Fitting an antibody Fv to a DUF4250 protein

The site on this DUF4250 domain-containing protein, from the Terrabacteria group, posed a problem of mixed chemistry. Its mostly helical surface set methionines, aliphatic side chains and aromatic rings among lysines and aspartates, so a binder had to cover the greasy parts without burying an unpaired charge. All structures and outcomes here were computed, and none was measured.

Target: MDKDTLLKMDSYMALSIVNMKLRDEFSSLEDFARYYNIEIKEIQHKLSEIGYEYDCRTNRFISMI

Starting Fv: VH: QVQLVQSGAEVKKPGASVKVSCKAFGYTFTDHFIHWVRQAPGQGLEWVGWILDAFDITKYAQKFQGRVTMTRDTSISTAYMELSRLRSDDTAVYYCARSTPLVKHSGFDVWGQGTMVTVSS VL: DIQMTQSPSSVSASVGDRVTIACRASQDIGNALNWYQQRPGKAPQLLIYAADKLESGVPSRFSGSGSGTDFTLTINSLQPEDFATYYCQQYNFLSSTFGGGTKLEIK

Folding the sequences together gives this model.
Amino acid sequence: MDKDTLLKMDSYMALSIVNMKLRDEFSSLEDFARYYNIEIKEIQHKLSEIGYEYDCRTNRFISMI
Amino acid sequence: QVQLVQSGAEVKKPGASVKVSCKAFGYTFTDHFIHWVRQAPGQGLEWVGWILDAFDITKYAQKFQGRVTMTRDTSISTAYMELSRLRSDDTAVYYCARSTPLVKHSGFDVWGQGTMVTVSS
Amino acid sequence: DIQMTQSPSSVSASVGDRVTIACRASQDIGNALNWYQQRPGKAPQLLIYAADKLESGVPSRFSGSGSGTDFTLTINSLQPEDFATYYCQQYNFLSSTFGGGTKLEIK
Repeated sequence: MDKDTLLKMDSYMALSIVNMKLRDEFSSLEDFARYYNIEIKEIQHKLSEIGYEYDCRTNRFISMI
Repeated sequence: QVQLVQSGAEVKKPGASVKVSCKAFGYTFTDHFIHWVRQAPGQGLEWVGWILDAFDITKYAQKFQGRVTMTRDTSISTAYMELSRLRSDDTAVYYCARSTPLVKHSGFDVWGQGTMVTVSS
Repeated sequence: DIQMTQSPSSVSASVGDRVTIACRASQDIGNALNWYQQRPGKAPQLLIYAADKLESGVPSRFSGSGSGTDFTLTINSLQPEDFATYYCQQYNFLSSTFGGGTKLEIK
């Protein structure tokens, strides 16, 4: 697996893929990150660059701006 | 140099399944999406879905959900599309095509040559 | 679901003519619009991506314009090799919809 593909892609594409998987397959960001062997902080940093932060109540990244 | 090469034509009966392959050459396979697009004789283009080759993550068009499975084998840079419970209206040329995830609005810049799948009794 | 409507479905033109082809989205898609050329018996080829960006190797007589819901492909000074079918495509990577196509025929 090319472990950096999700982190290198366009941030809005990454947002949409992550939110799709959280909606459909994973109950938490922790479970998603563990399954794909990605560091949680790297996902959070990437999506914070476009103003999105993880909301554990709704299990998705939401816009904070 | 960069190219996608697909498996050969298939003739199937209704109710069967077909699996089409798409082998990538000349670029890093795991850096791209592979899309599948079909075209019935004399008709337009219809998107079937994509696979993100690095992660085996897929998205299918609603019409094909439940009948299509997209997979890949990164060791041989090859994507696959399997369509089950074939009907006569699945007769089409099936194309694979790539797109880059590096930019928000990309196109499908490289296409395979197409694979004719004929479904007839 | 986003629907893409192309017009006209066919057009007859002569070498040297200027042709425009329209594509309308059922909702605002920003600039997430691509154009493809397909010659008979061949796979489609990308011409324009992101509404107005010319793909490498595509002649400058092709241009794209528009945003939101209304898009246009323009071919200036038609050449013999331009007689083909043209498709617009909405693509936001999560999903894609193609227009019905416009067949460009020699008059």

Numbering is sequential along each chain. Binder residues are marked heavy or light, and the rest belong to the target.

Step 1. Heavy Thr30 to Asn, Phe33 to Arg, Phe55 to Leu and Pro101 to Leu came together. The threonine had made a backbone hydrogen bond with Thr5, while heavy Phe33 lay on Met13 and Ile17, and heavy Phe55 among Met1, Leu6, Tyr36 and Ile38. The proline had touched Met9 and bonded to Asp10, backbone to backbone. With these in place, predicted binding was far weaker than for the starting design, which remained the running best. No reliable pose emerged. A charge on a hydrophobic patch was a plausible cost, but no mutation could be singled out.

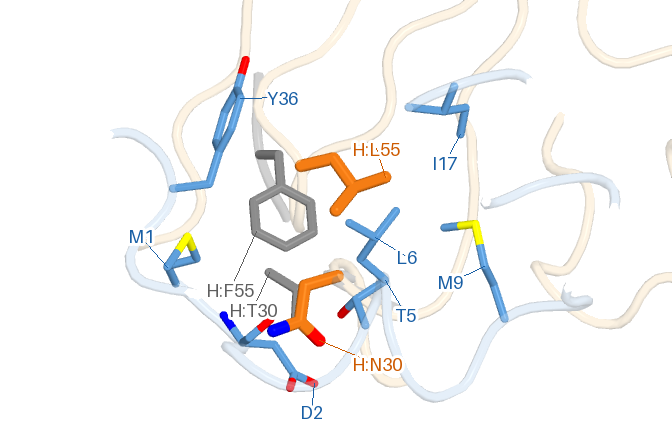
Heavy Phe55 to Leu and Thr30 to Asn overlaid on the earlier pose, with old side chains gray, new ones orange and target residues, including Thr5, Leu6 and Tyr36, blue. Only one of the repeated predictions is pictured each time, with dashes for its possible hydrogen bonds; the description keeps to bonds found in a majority of the models.

Step 2. Heavy Phe55 to Tyr, Thr100 to Trp and Val103 to Tyr were combined with light Leu94 to Gln. The phenylalanine had sat by Leu6 and Tyr36 and the leucine on Ser16, while the threonine grazed Met13 and the valine Asp10 and Met13. With these mutations, the modelled Fv appeared to bind much less tightly. It could not be placed with confidence, so crowding by the larger side chains was only a guess.

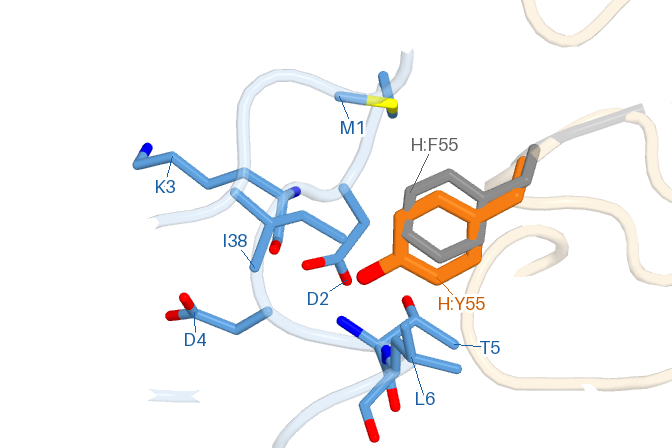
Heavy Phe55 to Tyr overlaid on the earlier pose, near target Met1, Leu6 and Ile38.

Step 3. The mutations were heavy Thr30 to Ser, Ile57 to Arg and Val103 to Ile, with light Phe93 to Ile. Heavy Ile57 had rested against Ile17, Lys21 and Tyr36, and light Phe93 had skimmed Tyr12, Met13 and Ser16. The threonine had bonded to Thr5, and the valine had brushed Asp10 and Met13. Against the running best, the set was predicted to make a far poorer binder. The pose was uncertain, though arginine may have been unwelcome beside Lys21 and its hydrophobic neighbors.

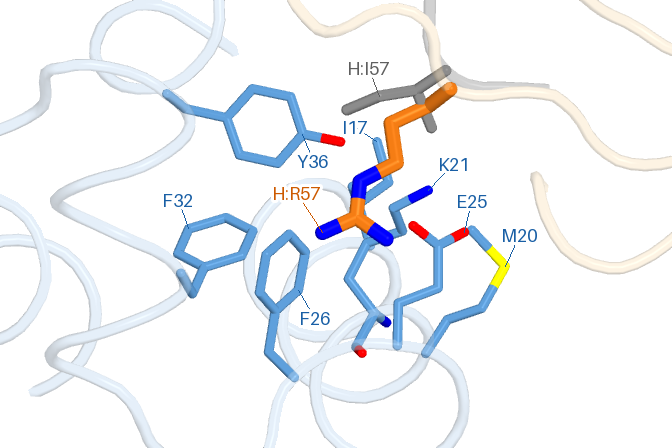
Heavy Ile57 to Arg overlaid on the earlier pose, near target Ile17, Lys21 and Tyr36.

Step 4. Here heavy Leu52 to Gly and Thr100 to Phe were examined. The leucine had covered Met9, and the threonine had just reached Met13. Computed binding was greatly diminished, and no dependable structure resulted. Glycine could have uncovered Met9 and loosened CDR-H2, or the new ring might have lacked room.

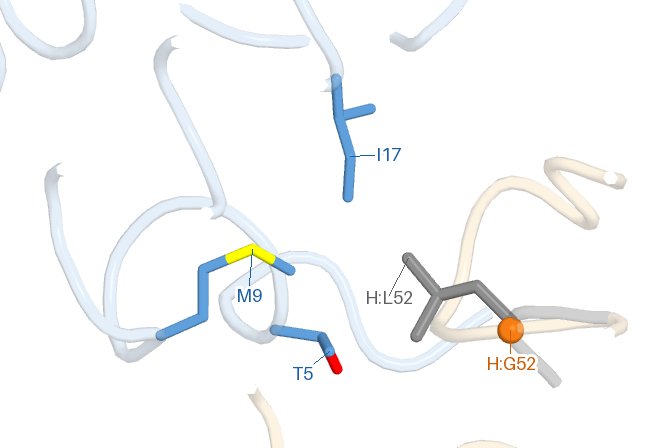
Heavy Leu52 to Gly overlaid on the earlier pose, near target Thr5, Met9 and Ile17.

Step 5. This step looked at heavy Phe55 to Tyr alone, adding a hydroxyl to the ring amid Met1, Leu6, Tyr36 and Ile38. The prediction was sharply reduced binding, without a trustworthy pose. The hydroxyl probably lacked space or a hydrogen-bonding partner in that nonpolar niche. This mutation could have sufficed to sink step 2, although that did not clear its companions.

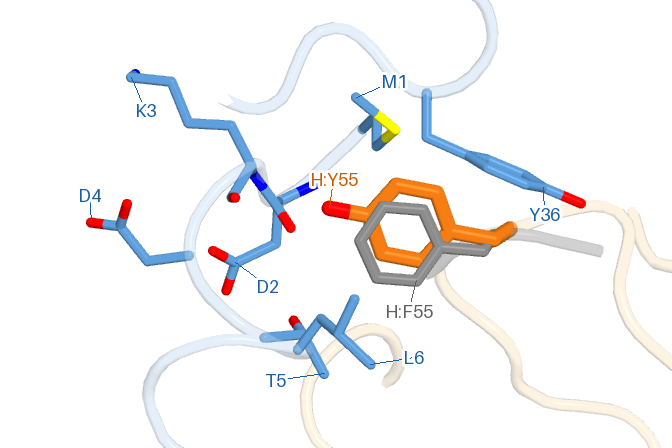
Heavy Phe55 to Tyr overlaid on the earlier pose, near target Met1, Leu6 and Tyr36.

Step 6. Heavy Leu52 to Ile, Ala54 to Tyr, Phe55 to Trp and Ile57 to Trp reshaped CDR-H2. The old residues had touched, respectively, Met9, Thr5, the niche around Leu6, and the patch of Ile17, Lys21 and Tyr36. The predicted effect on binding was unfavorable, so the starting design stayed. The new contacts were unreliable, but so much added bulk may have overfilled the site.

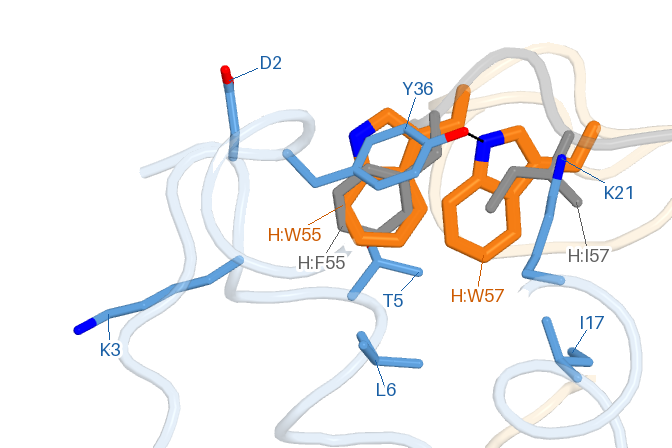
Heavy Phe55 to Trp and Ile57 to Trp, with target Leu6, Ile17, Lys21 and Tyr36.

Step 7. Heavy Lys104 to Arg was paired with light Phe93 to Met. The lysine had lain against Asp10, and the phenylalanine had skimmed Tyr12, Met13 and Ser16. With both in place, predicted binding was stronger, and this became the running best. Arginine kept Asp10 and added Tyr12, methionine settled onto Tyr12 and Met13, and heavy Phe55 picked up Lys3. A flat guanidinium suits an acid beside an aromatic ring, and flexible methionine may have fitted where phenylalanine could not, but the credit could not be divided.

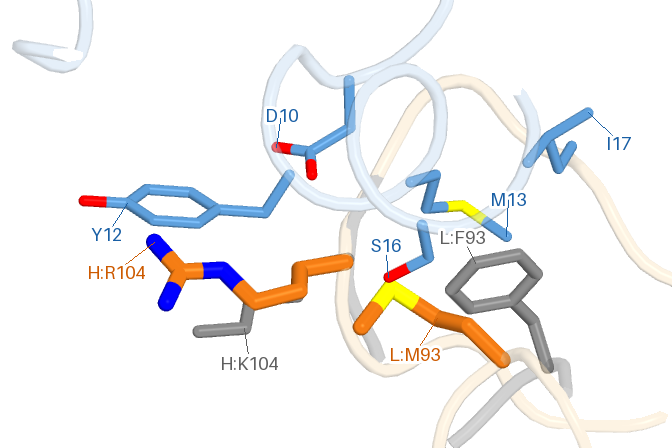
Heavy Lys104 to Arg and light Phe93 to Met, with target Asp10, Tyr12 and Met13.

Step 8. Heavy Phe55 to Tyr was tried in this new background, where the ring touched Lys3, Leu6 and Tyr36. With tyrosine, the modelled Fv appeared to bind far less tightly and had no well-defined pose. The niche seemed to reject the hydroxyl in either background.

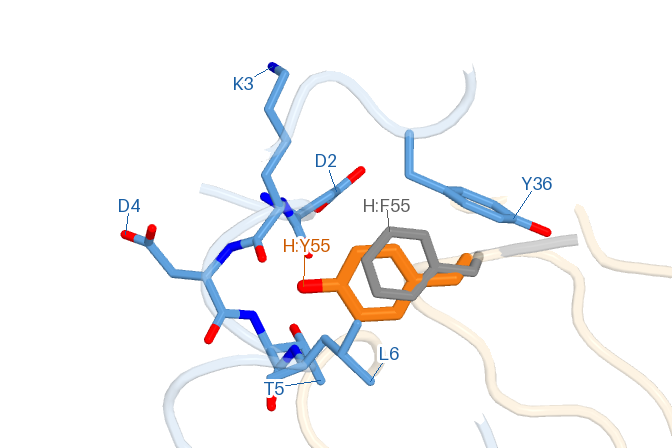
Heavy Phe55 to Tyr overlaid on the earlier pose, near target Lys3, Leu6 and Tyr36.

Step 9. Light Met93 to Val shortened the side chain lying on Tyr12 and Met13. Against the running best, it was predicted to give a better binder, and it was carried forward. Valine kept Met13 and traded Tyr12 for Ile17, while heavy Phe33 let go of Met13. A compact, branched group perhaps fitted this hydrophobic stretch with less flexibility to lose on binding.

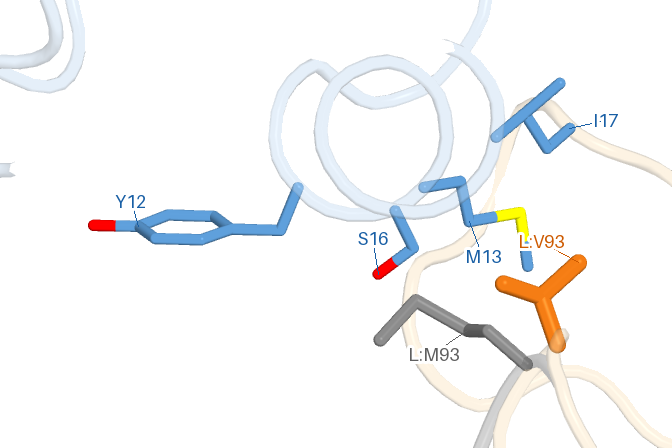
Light Met93 to Val, with target Tyr12, Met13 and Ile17.

Step 10. Here heavy Ile57 to Leu and light Val93 to Phe were examined. The isoleucine had touched Ile17, Lys21 and Tyr36, and the valine Met13 and Ile17. Predicted binding was severely diminished. Leucine lost Tyr36, and phenylalanine met Met13 and Ser16. Heavy Phe33 and Trp50 left Ile17, and heavy Thr30 lost its bond to Thr5. The interface seemed to have shifted, at a cost that new contacts from heavy Phe33 to Met13 and heavy Phe55 to Ile17 and Lys21 did not repay.

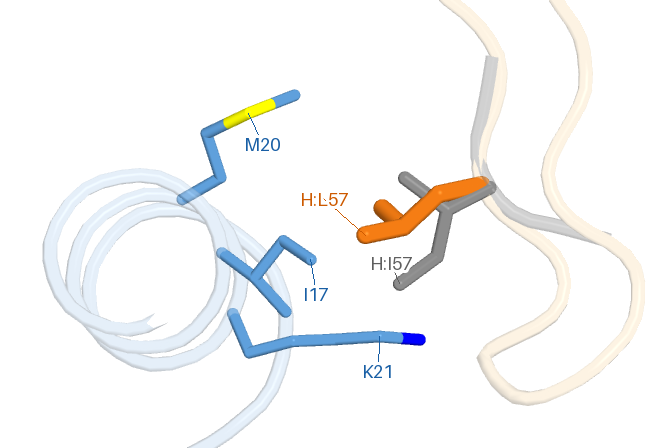
Heavy Ile57 to Leu, with the old binder overlaid on the new pose, near target Ile17, Met20 and Lys21.

Step 11. This step looked at heavy Asp31 to Ile, where the aspartate had only grazed Thr5. The prediction was much reduced binding. Isoleucine made fuller contact with Thr5, but the neighboring heavy Thr30 lost its backbone hydrogen bond there. That may have been a poor trade, though the contacts hardly explained so large a fall.

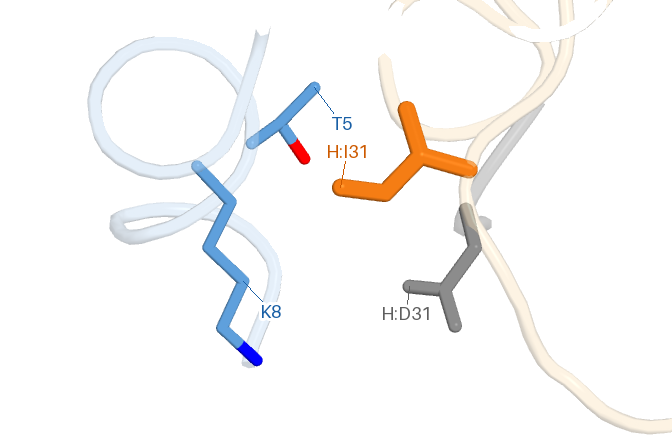
Heavy Asp31 to Ile, with target Thr5 and Lys8.

Step 12. Heavy Ala54 to Leu came with heavy Thr100 to Val. The alanine had sat against Thr5, and the threonine at the edge of Met13. The computed effect on binding was strongly unfavorable, with no credible pose. Since valine is about the size of threonine, crowding by leucine was a natural suspect, but loss of the hydroxyl could also have mattered.

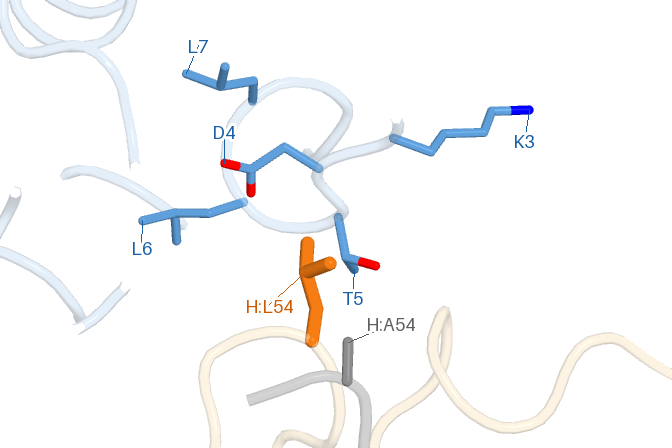
Heavy Ala54 to Leu overlaid on the earlier pose, near target Lys3, Thr5 and Leu6.

Step 13. Heavy Thr58 to Val accompanied light Val93 to Phe. The threonine had brushed Met20, and the light-chain valine had covered Met13 and Ile17. With the pair in place, predicted binding was weaker than for the running best. Heavy Val58 made no lasting contact, and light Phe93 lay on Met13 and Ser16. Heavy Asp31 gained a hydrogen bond to Thr5, but as in step 10, heavy Thr30 lost its own, and heavy Phe33 and Trp50 left Ile17. The repetition suggested that the shared phenylalanine drove the rearrangement.

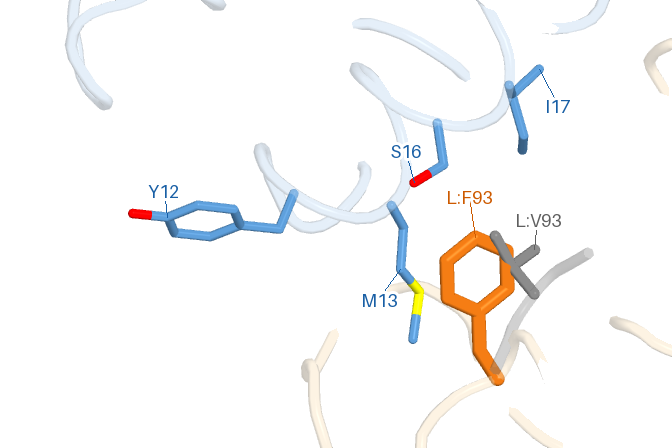
Light Val93 to Phe, with target Met13, Ser16 and Ile17.

Step 14. Heavy Pro101 to Met was joined by light Leu94 to Phe. The proline had touched Met9 and bonded to the Asp10 backbone, while the leucine lay on Ser16 and Met20. With these mutations, the modelled Fv appeared to bind less tightly. Both positions kept their contacts, and methionine added Thr5 and Lys8. However, heavy Thr30, Phe55 and Arg104 lost their respective holds on Thr5, Leu6 and Asp10, so the local gain probably came at the expense of the wider fit.

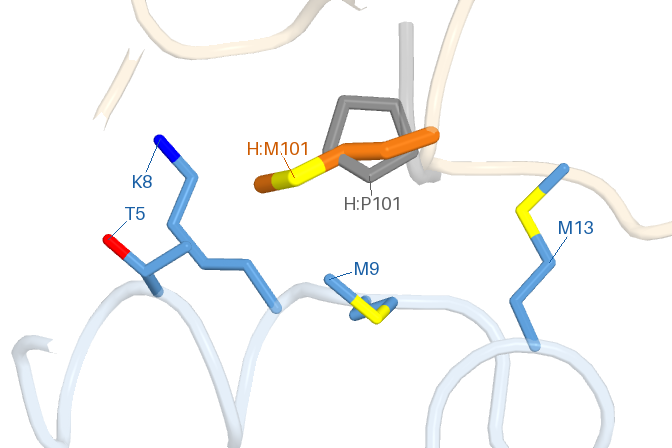
Heavy Pro101 to Met, with target Thr5, Lys8 and Met9.

Step 15. Heavy Ile57 to Phe, Lys59 to Phe and Val103 to Tyr came with light Val93 to Leu. The isoleucine had touched Ile17, Lys21 and Tyr36, and the lysine had lain on Met20, near the positive Arg23. Heavy Val103 had grazed Asp10 and Met13, and light Val93 had covered Met13 and Ile17. The set was predicted to make a better binder than the running best, and was kept. Heavy Phe57 extended its patch to Phe32, heavy Phe59 held Met20 without the charge, and heavy Asp56 gained a hydrogen bond to Tyr36. Light Leu93 took Tyr12 and Met13, heavy Phe33 regained Met13, light Leu94 left Met20, and heavy Tyr103 stayed peripheral. Broader packing and relief of repulsion were likely contributors, though neither was isolated.

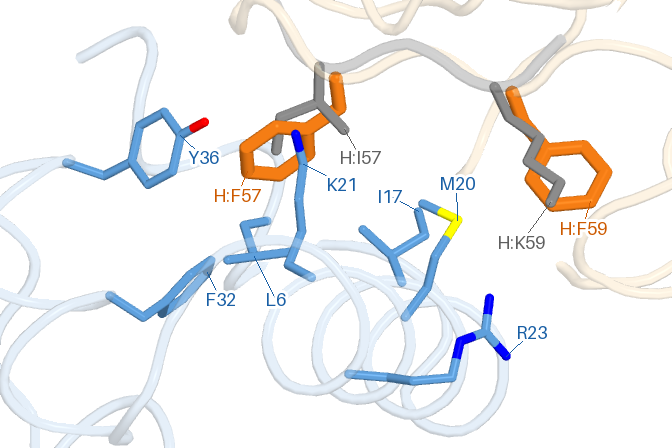
Heavy Ile57 to Phe and Lys59 to Phe, with target Met20, Arg23, Phe32 and Tyr36.

Step 16. Here heavy Phe57 to Val, Phe59 to Lys and Leu102 to Ser were examined with light Asn31 to Asp. The first ring had spanned Ile17, Lys21, Phe32 and Tyr36, and the second had covered Met20. The leucine had touched Lys8, and the asparagine had no regular partner. Predicted binding was greatly diminished, and the running best stood. The pose was unresolved, but lost hydrophobic surface and a restored charge near Arg23 were plausible causes.

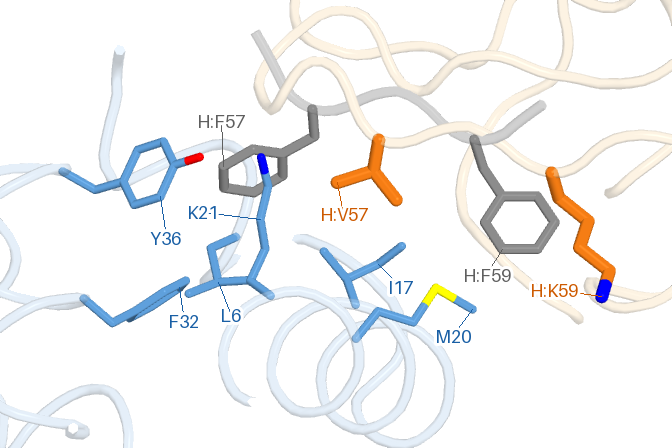
Heavy Phe57 to Val and Phe59 to Lys, with target Ile17, Met20, Phe32 and Tyr36.

The best design overall came from step 15. It differed from the start by heavy Ile57 to Phe, Lys59 to Phe, Val103 to Tyr and Lys104 to Arg, and light Phe93 to Leu. Its predicted binding was far better than the start's, and its confidently modelled interface included a salt bridge from heavy Arg104 to Asp10.

Final Fv: VH: QVQLVQSGAEVKKPGASVKVSCKAFGYTFTDHFIHWVRQAPGQGLEWVGWILDAFDFTFYAQKFQGRVTMTRDTSISTAYMELSRLRSDDTAVYYCARSTPLYRHSGFDVWGQGTMVTVSS VL: DIQMTQSPSSVSASVGDRVTIACRASQDIGNALNWYQQRPGKAPQLLIYAADKLESGVPSRFSGSGSGTDFTLTINSLQPEDFATYYCQQYNLLSSTFGGGTKLEIK

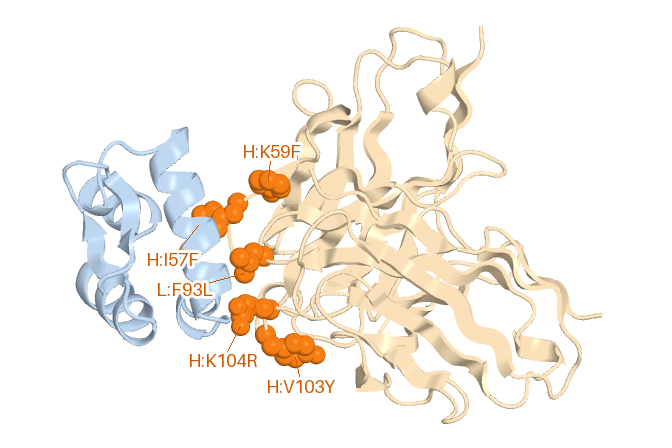
The whole final complex, with the target pale blue, the binder pale orange and side chains that differ from the start as orange spheres.

The predictions favored aromatic cover over the target's hydrophobic face: heavy Phe55 against Leu6 and Tyr36, heavy Phe57 reaching Phe32, heavy Phe59 on Met20, and heavy Phe33 and Trp50 on Ile17. Beside Met13, they favored a nonaromatic hydrophobe at light position 93. The favored polar contacts were heavy Arg104 with Asp10, heavy Asp56 with Tyr36, and the backbone bonds of heavy Thr30 and Pro101 with Thr5 and Asp10.

The clearest things to avoid were tyrosine at heavy position 55 and isoleucine at heavy position 31. On the weaker evidence of combined mutations, the predictions also disfavored phenylalanine at light position 93, bulk at heavy position 54, and positive charge at heavy positions 33, 57 and 59. Extra packing did not pay in any design that gave up the heavy Thr30 bond to Thr5.